The starting design is an 84-residue minibinder modelled against a YCII-related domain-containing protein from an unclassified Peniophora.

Target: MSAGAANLTSATTPSVKHKFVVWAPDQVDALTRRLSVREAHLKGAGQLKEKGILLYGGATLTPESIAAIQPSEKKMTGSMLLYEAESIDVIREIIEKDVYYVNNVWDTGKIVIAPFVGAMPWPAN

Starting design: GERERERERERKEKKFIRKMLKIMLKFAKKKKDKKFIKKYKKLLKNPKKVSLESFAIELDIMYFKYLKDDLLKIYKKLYKVFLE

A model of the two together, with the target as the first chain:
Amino acid sequence: MSAGAANLTSATTPSVKHKFVVWAPDQVDALTRRLSVREAHLKGAGQLKEKGILLYGGATLTPESIAAIQPSEKKMTGSMLLYEAESIDVIREIIEKDVYYVNNVWDTGKIVIAPFVGAMPWPAN
Amino acid sequence: GERERERERERKEKKFIRKMLKIMLKFAKKKKDKKFIKKYKKLLKNPKKVSLESFAIELDIMYFKYLKDDLLKIYKKLYKVFLE
Repeated sequence: MSAGAANLTSATTPSVKHKFVVWAPDQVDALTRRLSVREAHLKGAGQLKEKGILLYGGATLTPESIAAIQPSEKKMTGSMLLYEAESIDVIREIIEKDVYYVNNVWDTGKIVIAPFVGAMPWPAN
Repeated sequence: GERERERERERKEKKFIRKMLKIMLKFAKKKKDKKFIKKYKKLLKNPKKVSLESFAIELDIMYFKYLKDDLLKIYKKLYKVFLE
């Protein structure tokens, strides 16, 4: 049986990671709840960013927010996030444990999680 | 009545936002971040045009650039003011 321990060493090969996009619209009248848990949400997101799991993120806005005379006046409508992980189940767990999910900041029935393949270099900030 | 309470709340929010923008400007100057310095000086010239929601977005942008706990303290203050 030459395949025993040698086959187990092939199982230690680094697993392939994939990118996932998440679009999480906010629940109606979510602003109060969003602000109340924002520190915890951003701390968690910062930790995931430092680990290389959260690659990009931000708030989605109303179209009126960018047409405005006052570009500093923005109205948030949800979150857009880009993750890297081994599977969609890892991303689903991260999302379902997020304080925005748990506290109904996000409209959990409208959350989109999809694998993502980029076709171009990530743009500069 | 109701109109007077709304005006007082708006006044408290404006005062809070101005105070926090000054703290963020000081942080940006310490980091010699010319882009944030210019942005926050501009916002401080027109603080009536900055809502709590707009301010929260600006804080997110700065937080994710530096990932410093000092900036998280501003979120705690924002939450506290919002509860009042």

Binder helices 3 and 4 lie along a helical stretch of the target, from Leu31 to Glu50. The start of helix 3 also meets the target loop carrying Ser72, Lys74 and Met76, and binder Asp60 forms a salt bridge with target Arg38. All structures and binding effects described here are computed, not measured.

Round 1 makes A56S/I57L, and predicted affinity climbs. In helix 3, Ala56 packs against target Arg38, whereas serine hydrogen-bonds to it. Leu57 keeps isoleucine's contacts with target Lys74 and Met76, and binder Tyr63 gains a hydrogen bond to the backbone of target Leu42. This round cannot divide the credit between the edits, and the pair becomes the incumbent.

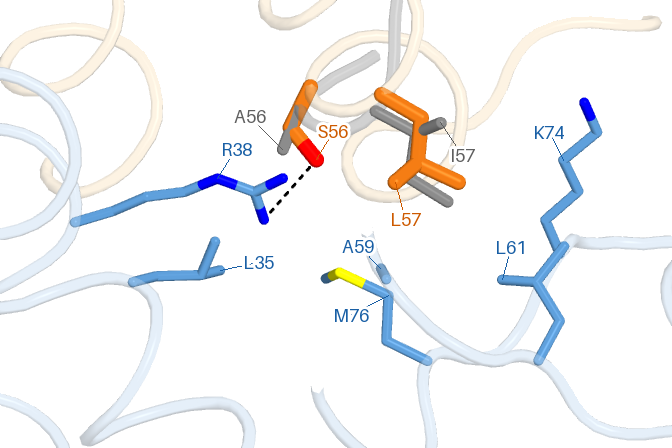
A56S/I57L near target Arg38, Lys74 and Met76, with old side chains gray, new ones orange and target residues blue. These views use one predicted model apiece and draw its polar contacts as dashes; the discussion ignores those that don't recur across predictions.

In round 2, S56W loses heavily to the incumbent on predicted affinity. Tryptophan removes the hydroxyl that bonds to target Arg38, and no reliable complex emerges. A site that accepts alanine and serine probably lacks room for an indole.

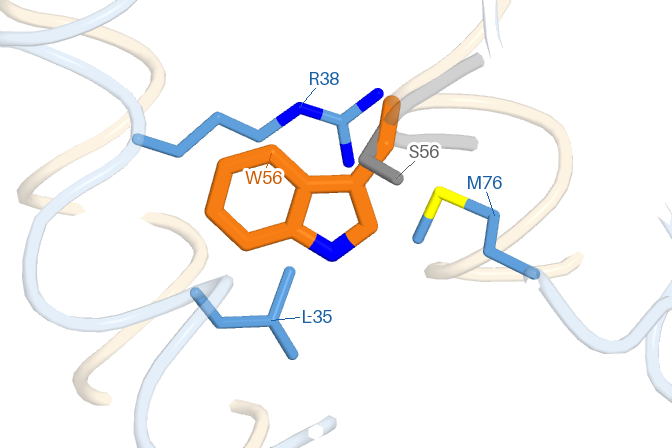
S56W beside target Leu35, Arg38 and Met76.

With F64Q in round 3, the binder is expected to grip far more loosely. Phe64, in helix 3, rests on target Leu42 and Ala45, while the glutamine variant has no dependable placement. A polar amide is probably a poor partner for this nonpolar patch.

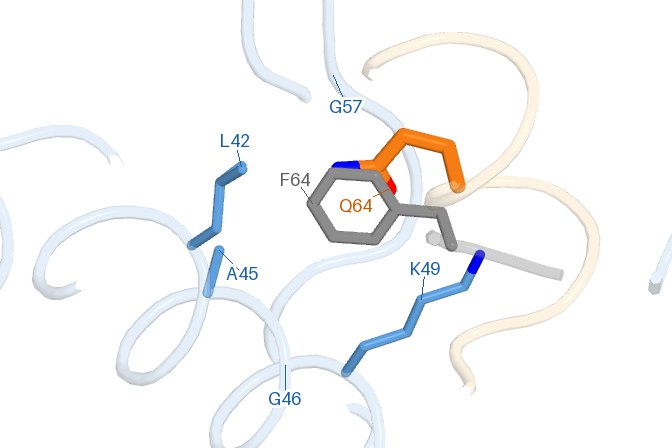
F64Q near target Leu42 and Ala45.

Round 4 tests L72R, which seems to hurt modelled binding badly. Arginine keeps this helix 4 position's contacts with target Leu42 and Lys43 and adds a salt bridge to Glu39. However, binder Phe82 loses target Leu31 and Thr32, while binder Leu52 picks up target Leu35. The longer side chain may shift the binder at a cost the salt bridge cannot repay.

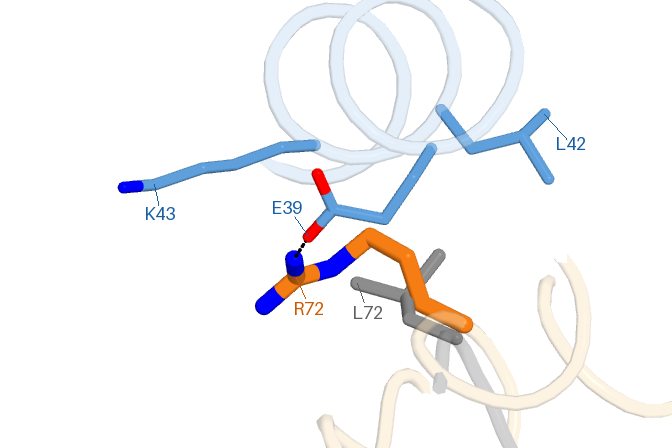
L72R beside target Glu39, Leu42 and Lys43.

Round 5's L83Y looks like a downgrade in the prediction. Leu83, at the end of helix 4, only grazes target Thr32, whereas tyrosine packs on Thr32 and Leu35. Binder Phe82 again loses target Leu31 and Thr32, and Tyr63 loses its hydrogen bond, so the new ring may be displacing better contacts.

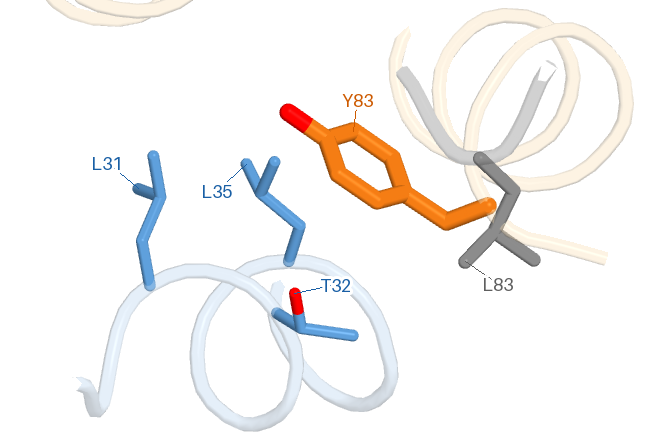
L83Y near target Leu31, Thr32 and Leu35.

In round 6, S56F/L57I appears to compromise predicted binding severely. Before the edits, Ser56 bonds to target Arg38 and Leu57 contacts target Lys74 and Met76; afterward, the binding mode is uncertain. Crowding at position 56 would fit the tryptophan result, but either edit could contribute.

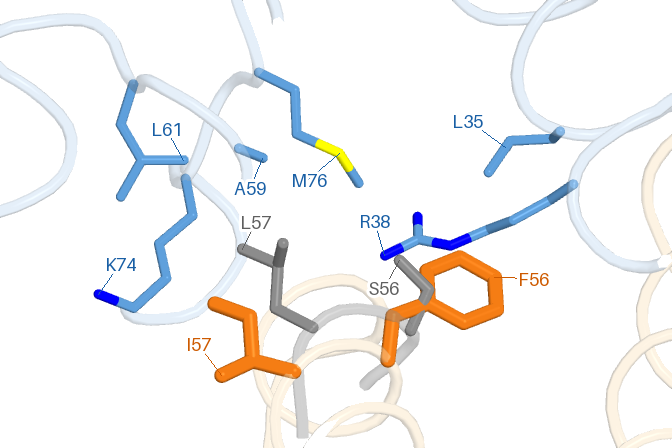
S56F/L57I near target Arg38, Lys74 and Met76.

With V81K/F82I in round 7, computed affinity slips. Position 81 has no persistent target contact as either residue. Phe82 spans target Leu31, Thr32 and Leu35, but isoleucine reaches only Leu35, although binder Leu72 gains target Glu39. Losing the ring's coverage is a plausible cause, but the edits are not separated.

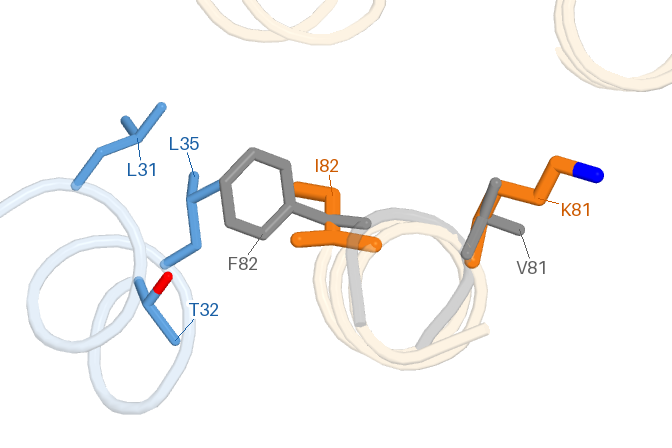
V81K/F82I with target Leu31, Thr32 and Leu35.

Against the incumbent, round 8's L57Y loses by a wide margin on predicted affinity. Leucine fits against target Lys74 and Met76, whereas tyrosine leaves the binder without a well-defined position. The rigid phenol may be too large for the space beside this loop.

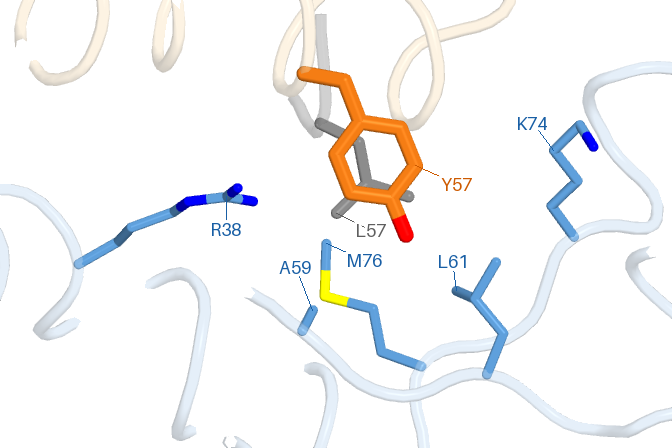
L57Y beside target Lys74 and Met76.

Once L72F is made in round 9, the expected grip is much weaker. Leucine's packing on target Leu42 and Lys43 gives way to an unreliable model. Phenylalanine is also hydrophobic, which suggests that size or shape matters here.

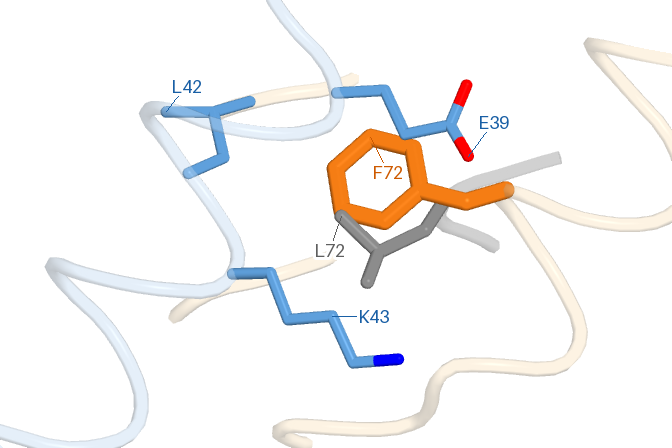
L72F near target Glu39, Leu42 and Lys43.

Round 10 tries L72I, which seems very damaging to modelled binding. Isoleucine matches leucine in size, yet yields no trustworthy arrangement against target Leu42 and Lys43. Together with arginine and phenylalanine, it points to a need for leucine's particular shape.

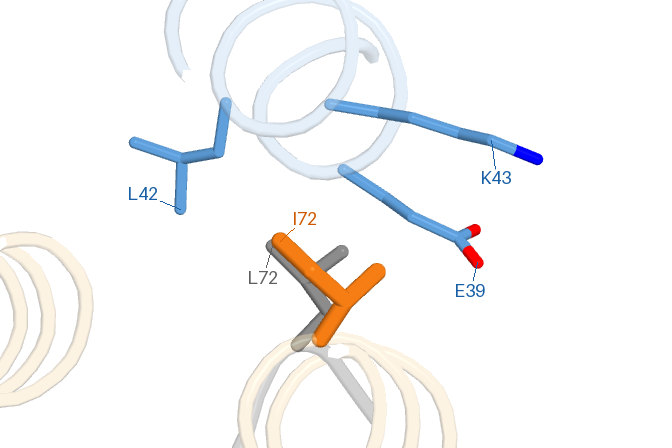
L72I with target Glu39, Leu42 and Lys43.

In round 11, E53K looks like a major downgrade computationally. Glu53, in helix 3, contacts target Leu31, Lys75 and Met76 and hydrogen-bonds to the Met76 backbone. The lysine variant cannot be placed with confidence. It probably forfeits that bond while bringing positive charge to a lysine-rich loop.

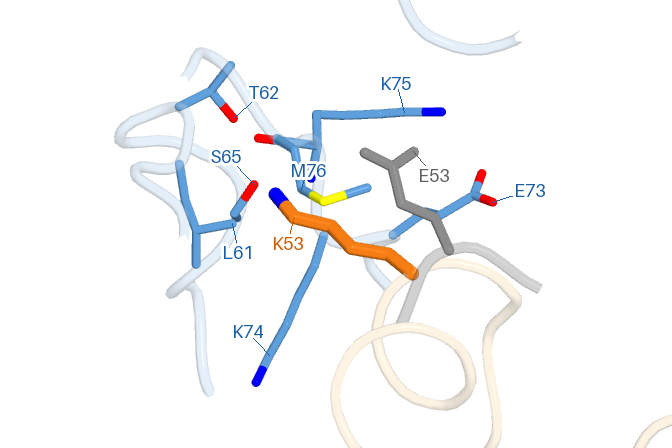
E53K laid onto the earlier design's pose, near target Lys74, Lys75 and Met76.

Round 12's Y79L appears to boost predicted binding. Both residues pack from helix 4 onto target Leu35 and Ser36, so the contacts do not explain the gain. A smaller aliphatic side chain may simply sit better there. This variant becomes the incumbent.

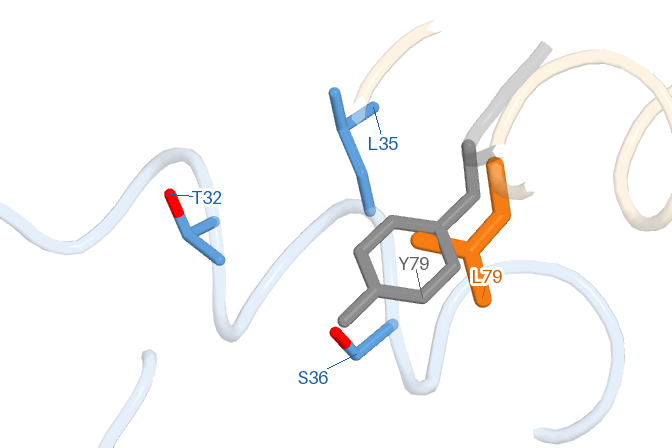
Y79L beside target Leu35 and Ser36.

When round 13 makes L57I alone, predicted affinity falls sharply. Isoleucine keeps target Met76 but loses Lys74. Binder Tyr63 loses its hydrogen bond, and binder Tyr75 and Leu78 lose target Glu39 and Leu35, respectively, despite a new salt bridge from binder Asp69 to target Lys43. Leucine therefore matters in this background, perhaps because branching nearer the backbone alters how helix 3 seats.

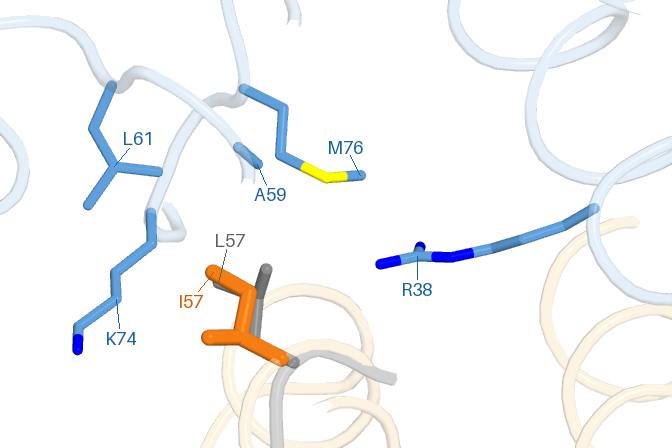
L57I near target Lys74 and Met76.

In round 14, F64M beats the incumbent on computed affinity. Methionine retains target Leu42 and Ala45, extends to Gly46 and Lys49, and hydrogen-bonds to that lysine through its backbone. Binder Ser56 adds a backbone bond to target Arg38, and binder Asp60 and Leu67 gain target Leu42 and Gly46, respectively. Binder Tyr63 loses its hydrogen bond and Leu72 loses target Leu42. Flexible like glutamine but nonpolar, methionine probably follows the target helix better than a rigid ring. The edit is carried forward.

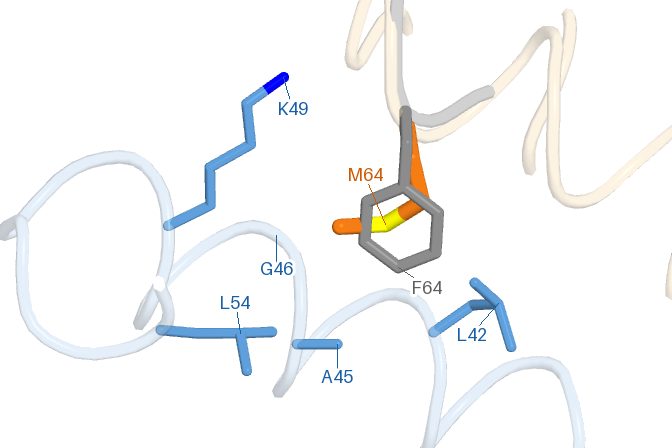
F64M beside target Leu42, Ala45, Gly46 and Lys49.

With K65M in round 15, the binder is expected to hold more loosely. Either residue at this helix 3 position only brushes target Lys49, so direct contacts say little about the decline. Binder Ser56 does lose its backbone bond to target Arg38, which may reflect a small shift of the helix.

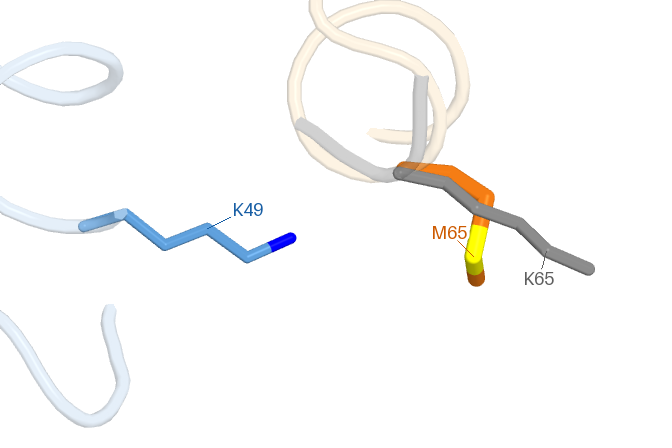
K65M near target Lys49.

Round 16 tests Y75H, which seems to hurt modelled binding greatly. Tyr75, in helix 4, covers target Arg38, Glu39 and Leu42, while histidine misses Glu39. Binder Met64 also loses target Leu42, and Phe82 loses target Leu31. The smaller, more polar ring probably fills this central site too poorly to steady the surrounding contacts.

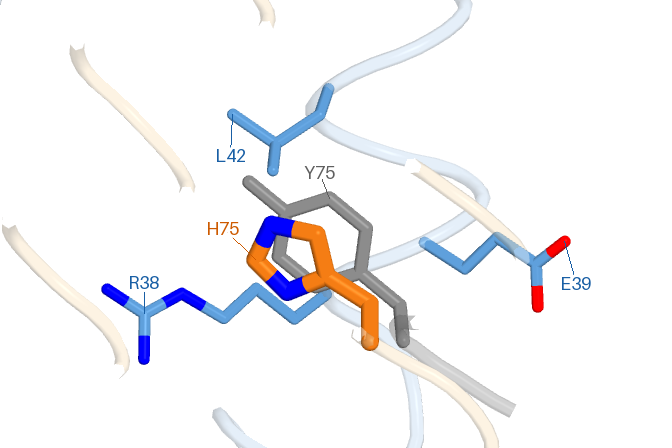
Y75H beside target Arg38, Glu39 and Leu42.

The best design is the round 14 variant, A56S/I57L/F64M/Y79L relative to the start. It has a confidently modelled interface and is predicted to bind far better than the starting design.

Final design: GERERERERERKEKKFIRKMLKIMLKFAKKKKDKKFIKKYKKLLKNPKKVSLESFSLELDIMYMKYLKDDLLKIYKKLLKVFLE

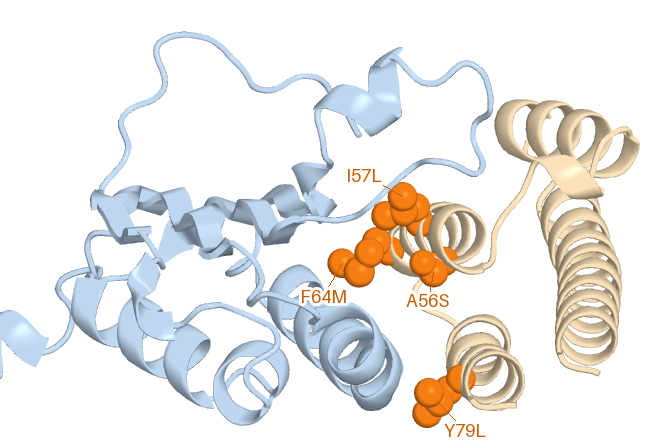
The final complex, with the target pale blue, the binder pale orange and side chains that differ from the start as orange spheres.

For this target, the predictions favor closely fitted, mostly nonpolar packing supported by a few polar anchors. On binder helix 3, they favor acidic Glu53 and aliphatic Leu57 against the target loop around Met76, a small residue such as Ser56 beside target Arg38, and flexible Met64 over target Leu42 to Lys49. Binder Asp60 retains its salt bridge to target Arg38, though it is never varied. On helix 4, they favor Leu72 beside target Lys43, Tyr75 across target Arg38, Glu39 and Leu42, and Leu79 on target Leu35 and Ser36. Phe82 probably helps by covering target Leu31, Thr32 and Leu35.

The predictions disfavor aromatic rings at binder positions 56, 57, 72 and 83, isoleucine in place of Leu57 or Leu72, positive charge at 53 or 72, glutamine at 64, methionine at 65 and histidine at 75. An added salt bridge or packing contact need not help when established contacts are lost elsewhere.